The starting design was a 67-residue minibinder that laid its first strand alongside a strand of its target, a DUF6566 domain-containing protein from Desulfobacterales. Every structure and outcome here was computed, and no affinity was measured.

Target sequence: MKELGIYQTFDNRQFDVKFDSENNCLIATGPLGVSGTSQEIVIEHVYNEDDAEQAFKQFFKTKRYKGFVITAAPDLLASGEWSTKVVIRKQNGSVIKPFSTANKWDYESEADRHCLNLGKQIVDGQAEFSVDDL

Starting design: MIRIRFDGSDSDEAIIEALRAEMRELLDSKGEDAMLEFLEELRSFGDYDAYAEILEEDAEEYLRERQ

Co-folded model of the target and the binder:
């Protein structure tokens, strides 16, 4: 395995990342949360180490939540700001439903956090949007 | 330290079983406070907070068994 160094999540956790060219995956070792329980994550379908940073980033933009898969998909706007856009599907479904709000953020990491929180609120029924048709 | 190994295709059931195994090991080796701290960590951070309620139910059962 090849050591790629330390990668950081949008919520400021640091992972030691290795590329496994035999199995076409990343091995990311880092905290489960802030206070130090460690986890090891396998990120599959990484065929070139040059794609590792984007693959790591995309993995943490996706969340399994109560039978749904929530993906932060903010757009970089002409203003330089990031939109709020989240997509949700059932874990075993192919139908994807997008949701957007008018809020804008200065940084992609900030937008990602808000998008994932919005997705959780929608699934929990705490927002004006619904996933009842999924 | 928890050593959970995921692939990107693991089911929720596989993840839950891995978390259960770690929680039980913490209880057996380090006691009730360690298990409860692990549960608080799961609830507080976004990776596996969806499973915290299920594991809290398991923890209540485990503690009941020890009485």
């Amino acid at each position: 395995m090849k050591e790629l160094g330390i990668y950081q999540t949008f919520d400021n956790r640091q992972f030691d990342v290795k590329f496994d060219s035999e199995n076409n995956c990343l091995i990311a070792t880092g905290p489960l949360g802030v206070s130090g329980t460690s986890q090891e994550i396998v990120i599959e379908h990484v065929y070139n180490e040059d794609d590792a940073e984007q693959a790591f980033k995309q993995f943490f933009k996706t969340k399994r939540y109560k039978g749904f898969v929530i993906t932060a998909a903010p757009d970089l706007l002409a203003s330089g700001e990031w939109s709020t856009k989240v997509v949700i599907r059932k874990q075993n479904g192919s139908v994807i439903k997008p949701f957007s709000t008018a809020n804008k953020w200065d940084y992609e990491s900030e937008a990602d956090r808000h998008c994932l929180n919005l997705g959780k609120q929608i699934v929990d029924g705490q927002a004006e949007f619904s996933v009842d048709d999924l | 330290m928890i050593r959970i190994r995921f692939d990107g295709s693991d089911s929720d059931e596989a993840i839950i079983e891995a978390l259960r195994a770690e929680m039980r090991e913490l209880l057996d080796s380090k006691g009730e406070d360690a298990m409860l701290e692990f549960l608080e960590e799961l609830r507080s951070f976004g990776d596996y907070d969806a499973y915290a309620e299920i594991l809290e139910e398991d923890a209540e059962e485990y503690l009941r068994e020890r009485q």

The binder's I2, I4 and F6 made backbone hydrogen bonds with the target's S38, E40 and V42. Its second helix rested on the target's L32–S35 loop. Its acidic D12, D47 and D49 formed salt bridges with a basic patch on the target, comprising R13, K63, R64 and K120. Each trial made swaps in the baseline, meaning the best design so far.

Trial 1, E41→D, was predicted to strengthen binding. In the second helix, the glutamate had packed against and hydrogen-bonded to the target's S35. Aspartate, one carbon shorter, kept that bond, lay along L32 through S35, and added hydrogen bonds to the backbone of V34 and S35. Its shorter reach probably placed the carboxylate where the loop's backbone amides could meet it. D41 joined the baseline.

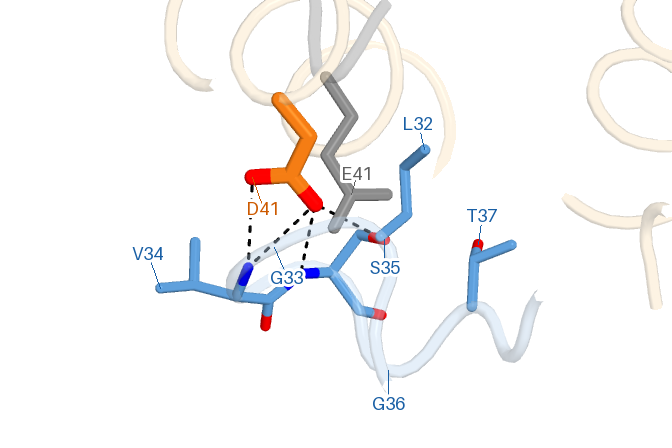
E41→D beside the target's L32–T37, with the old side chain gray, the new one orange and target residues blue. In every panel, a dashed line is a polar contact in that particular model; the text follows the consensus of the predictions, so the two can differ.

With I2→H + R3→L + G46→P, trial 2 came out far behind in the prediction. I2 had paired with the target's strand, R3 had formed a salt bridge with its E40, and G46 had made a backbone hydrogen bond to its K63. The variant could not be placed reliably, so no new contacts could single out a culprit.

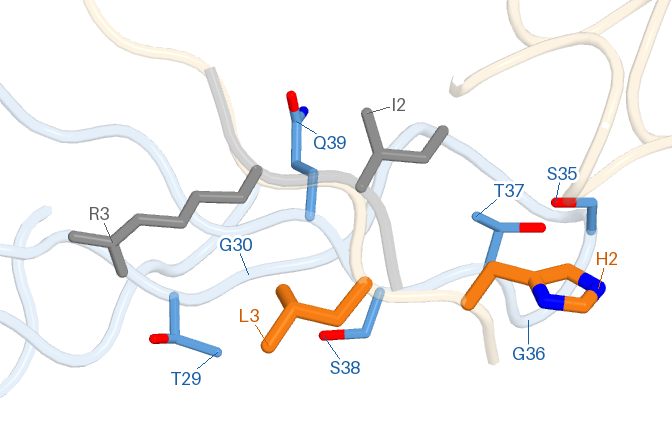
I2→H + R3→L near the target's T37, S38 and Q39, with the variant laid onto the earlier pose.

Trial 3 tried D7→R and left predicted binding essentially unchanged. The aspartate, on the first strand, had only grazed the target's E44 and H45. Arginine packed on the target's V42 but formed no salt bridge with E44, and contacts elsewhere were both gained and lost. The baseline stayed.

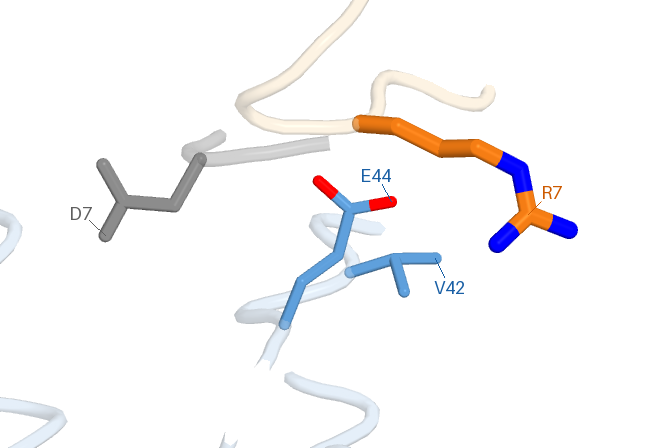
D7→R near the target's V42 and E44, with the old binder laid onto the new pose.

D47→R, in trial 4, was predicted to diminish binding sharply. This loop aspartate had formed a salt bridge with the target's R13 and a hydrogen bond with its Q39. The arginine variant had no dependable pose. In this baseline, putting a positive charge near R13 plausibly turned attraction into repulsion.

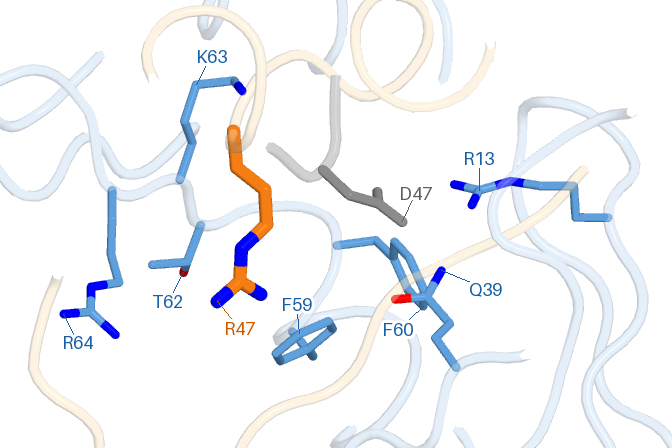
D47→R near the target's R13, Q39 and K63, with the variant laid onto the earlier pose.

Trial 5 combined F6→L + D7→H + D47→N + A50→I and came out behind in the prediction. L6 paired with the target's strand but lacked phenylalanine's packing on F59. H7 touched the target's V42, and I50, in the third helix, reached K66 as well as Y65. Neutral N47 gave up the links to R13 and Q39. The losses at 6 and 47 may have outweighed the new packing.

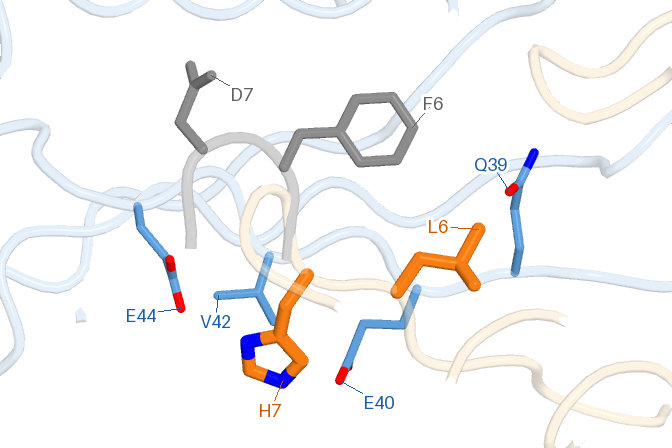
F6→L + D7→H beside the target's Q39, E40, V42 and E44, with the old binder laid onto the new pose.

In trial 6, I2→H + R3→L + D7→R + A50→Q was predicted to boost binding greatly. H2 kept a backbone bond to the target's S38, while L3 traded the E40 salt bridge for packing along S38–E40. R7 now formed a salt bridge with the target's E44. Where alanine had simply rested on the target's Y65, Q50 also hydrogen-bonded to K63 and the backbone of R64. Glutamine's reach and polar tip seemed well suited there, though no swap could claim the gain alone. All four entered the baseline, including two that had fared poorly alongside P46.

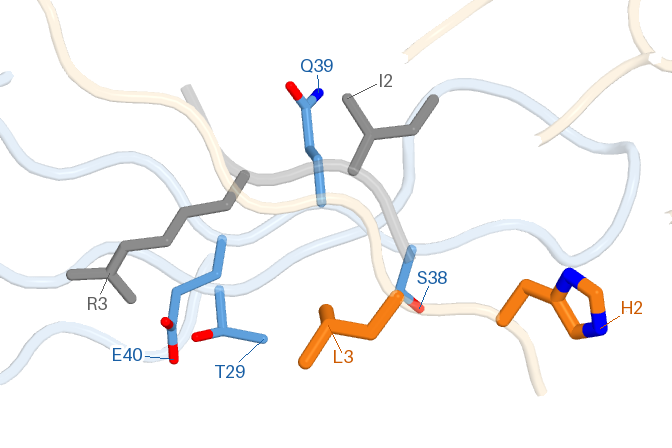
I2→H + R3→L against the target's S38, Q39 and E40, with the old binder laid onto the new pose.

The prediction put trial 7, L26→F, behind the baseline. Leucine in the first helix had only brushed the target's T37, and phenylalanine did little more at S35 and T37. Meanwhile, the binder's E37 lost its packing on S35. The larger ring may have disturbed its surroundings without finding a surface to cover.

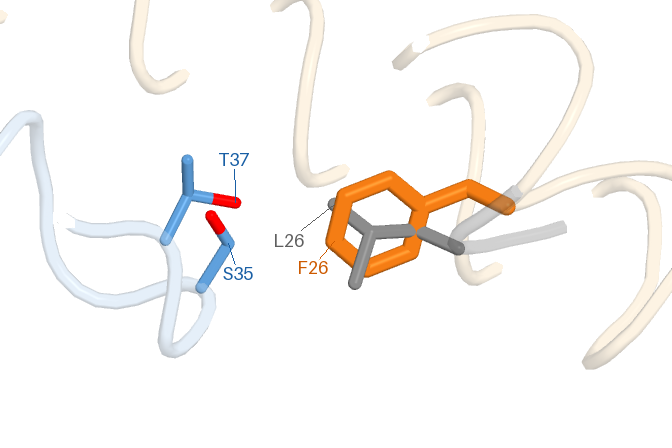
L26→F near the target's S35 and T37.

Trial 8, D41→E + Y51→K, was predicted to weaken binding substantially. E41 still touched the target's G33 and V34 but lost aspartate's hydrogen bonds to the loop. Y51 had scarcely reached the target's R64, and K51 made no lasting contact. The result agreed with trial 1's preference for the shorter acid, although a lysine near the basic patch could also have contributed.

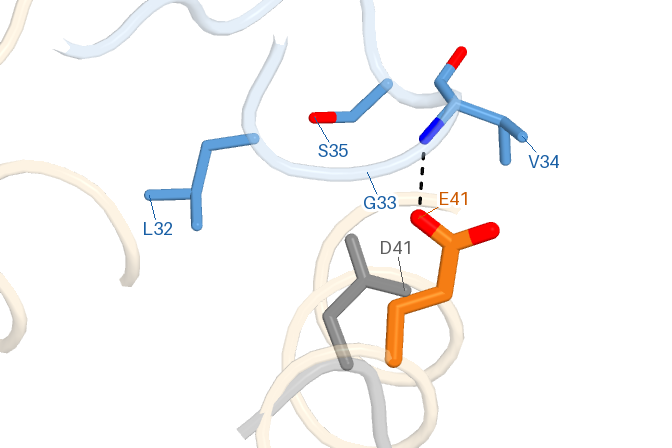
D41→E beside the target's L32, G33, V34 and S35.

Next came trial 9, D10→S + D12→E + I15→N + D47→S, which fell far behind in the prediction. The binder's D10, D12 and I15 had met the target's R64 through a backbone bond, a salt bridge and a light touch, respectively, while D47 had held R13 and Q39. No trustworthy pose emerged. Disturbing both arginine contacts at once was a possible cause.

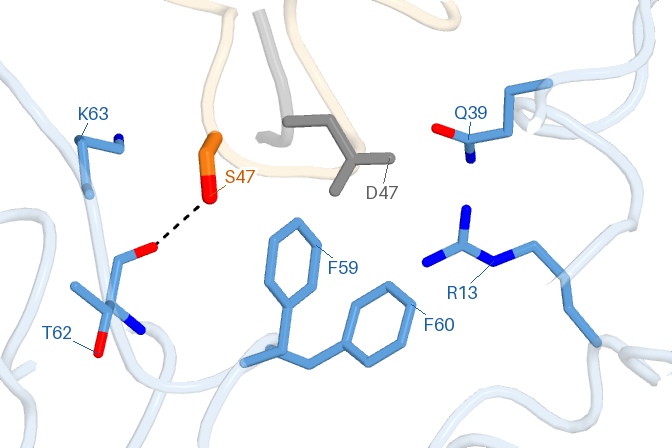
D47→S near the target's R13, Q39 and K63.

For trial 10, E22→I + D41→L + D49→E, predicted binding was much weaker. I22, in the first helix, lost glutamate's hydrogen bond to the target's T37. L41 packed on the target's G33 and V34, but a hydrocarbon side chain could not replace aspartate's hydrogen bonds. E49 kept the salt bridge to K120 and dropped the one to K63. Each swap removed a polar contact, so the cost may have been shared.

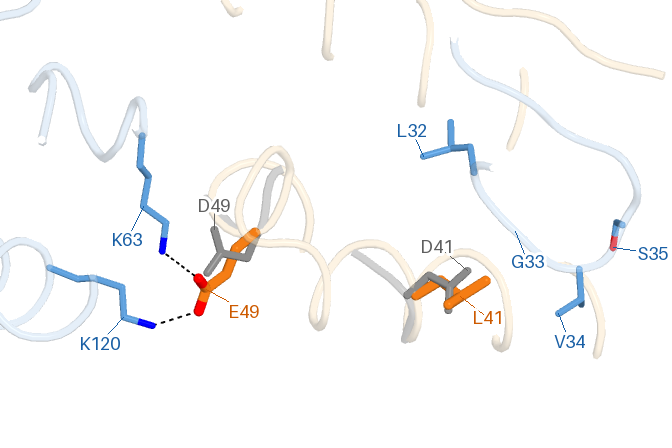
D41→L + D49→E near the target's L32–S35 loop, K63 and K120.

D41→E + G46→P was predicted to diminish binding in trial 11. Glutamate kept a hydrogen bond to the backbone of the target's V34 but lost those to S35. P46 preserved glycine's backbone bond to the target's K63 and added packing on F10 and D11. Since proline gained contacts, the longer acid was the likelier liability.

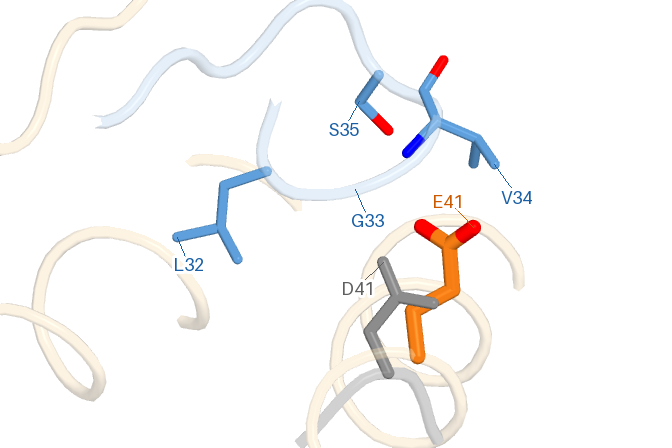
D41→E against the target's L32–S35 loop.

Trial 12 made the swaps R5→Q + E37→Q + D41→P + Q50→N and came out well behind in the prediction. Q5 reduced a salt bridge with the target's E40 to a hydrogen bond, and Q37 shifted from the target's S35 to V34. P41 touched only G33, with no hydrogen bonds, and proline also tends to disrupt helices. The shorter N50 bonded to the backbone of the target's K66 instead of K63 and R64. Any of these could have mattered.

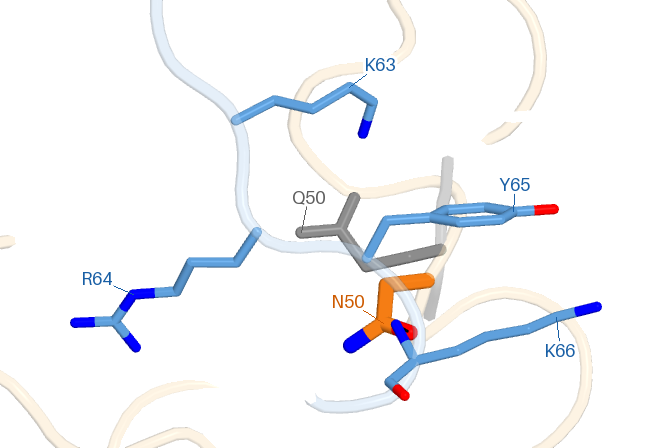
Q50→N near the target's K63, R64, Y65 and K66.

The prediction was about level for trial 13, D10→A + E22→S + F45→E + G46→Q. A10 kept the bond to the target's R64, which needed only backbone atoms, while S22 let go of T37. E45 gave up packing on the target's R13 and V34 but hydrogen-bonded to the backbone of G33. Q46 exchanged the K63 bond for one to the target's D11. Gains and losses apparently offset each other, and none of the swaps was kept.

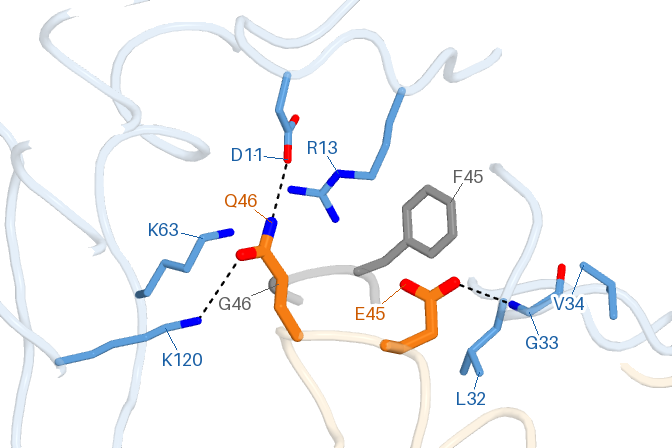
F45→E + G46→Q near the target's D11, R13, G33 and K63.

In trial 14, G46→P + D47→R + Q50→D came out ahead in the prediction. P46 again packed on the target's F10 and D11 while holding K63. R47 gave up R13 and Q39 to lie against the target's F59, and D50 replaced glutamine's hydrogen bonds with salt bridges to K63 and K120. Arginine had been very costly alone in an earlier baseline, so its effect evidently depended on context. Perhaps proline stiffened the loop in a shape that accommodated it. All three were carried forward.

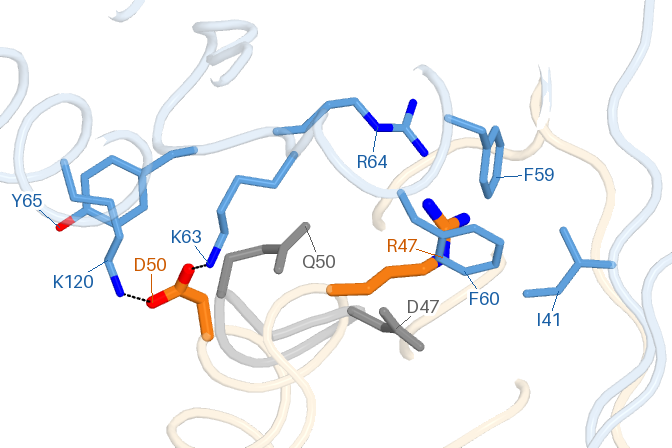
Q50→D + D47→R near the target's F59, K63, Y65 and K120.

Trial 15, L42→V + D50→Q, was predicted to boost binding. The smaller V42, in the binder's second helix, nearly lost touch with the target's L32. Q50 gave up the salt bridges and regained its hydrogen bonds to K63 and the R64 backbone. Elsewhere, the binder's F6 packed on the target's Q39 and I41, and R47 bonded to the backbone of F59. The interface may have settled more snugly, but the two effects could not be separated. This became the baseline, showing that R47 did not need an acid at 50.

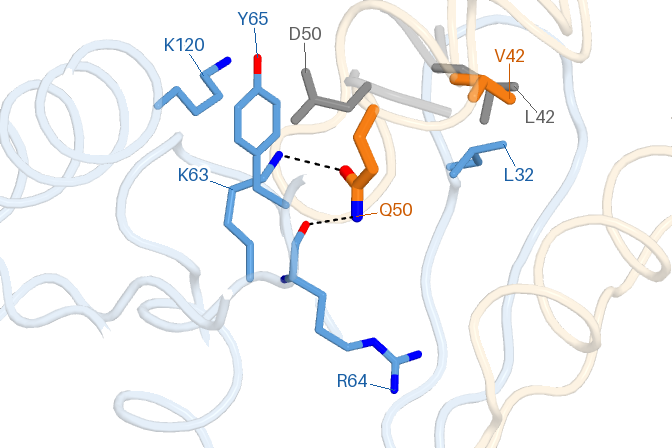
D50→Q + L42→V near the target's L32, K63, R64 and Y65.

Trial 16, F6→Y + D41→A, was predicted to weaken binding severely. Y6 kept the strand pairing and its contact with the target's I41 but lost Q39. A41 touched only the target's L32, forfeiting all of aspartate's hydrogen bonds to the loop. That echoed the earlier replacements of D41, though tyrosine's hydroxyl may have added to the cost.

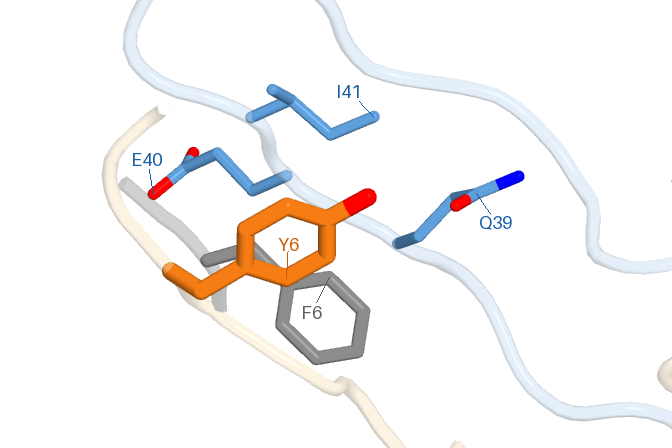
F6→Y beside the target's Q39, E40 and I41.

The best design overall was that of trial 15, which came out far ahead of the start and had a confidently predicted interface. It carried I2→H + R3→L + D7→R + E41→D + L42→V + G46→P + D47→R + A50→Q.

Final design: MHLIRFRGSDSDEAIIEALRAEMRELLDSKGEDAMLEFLEDVRSFPRYDQYAEILEEDAEEYLRERQ

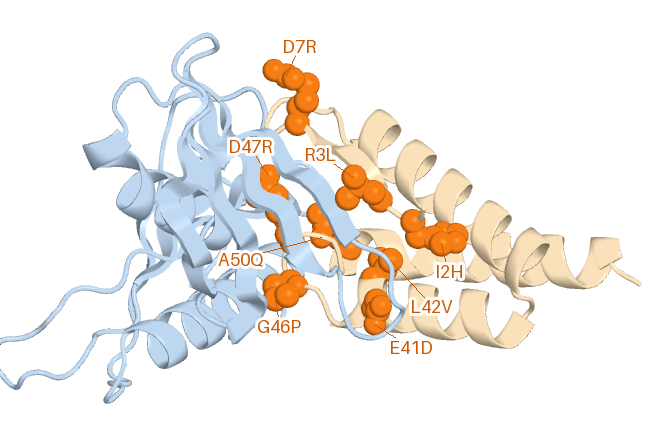
The final complex, with the target pale blue, the binder pale orange and side chains that differ from the start as orange spheres.

For this target, the predictions favor a binder strand paired along the target's S38–V42, with phenylalanine at binder position 6 and arginines at 5 and 7 facing the target's E40 and E44. The clearest preference is for a short acid at binder position 41, hydrogen-bonded to the target's V34 and S35. Every variant that replaced that aspartate fell behind.

At the target's basic patch, the favored design keeps acids at binder positions 12 and 49 for R64, K63 and K120, and a long, polar glutamine at 50, although these were never tested singly. Binder position 47 is best treated together with its loop: the predictions favor aspartate facing the target's R13 or, with proline at 46, arginine lying on F59. They argue against removing that aspartate without other changes to the loop, adding aromatic bulk at 26, and trading the hydrogen bonds at 41 for packing alone.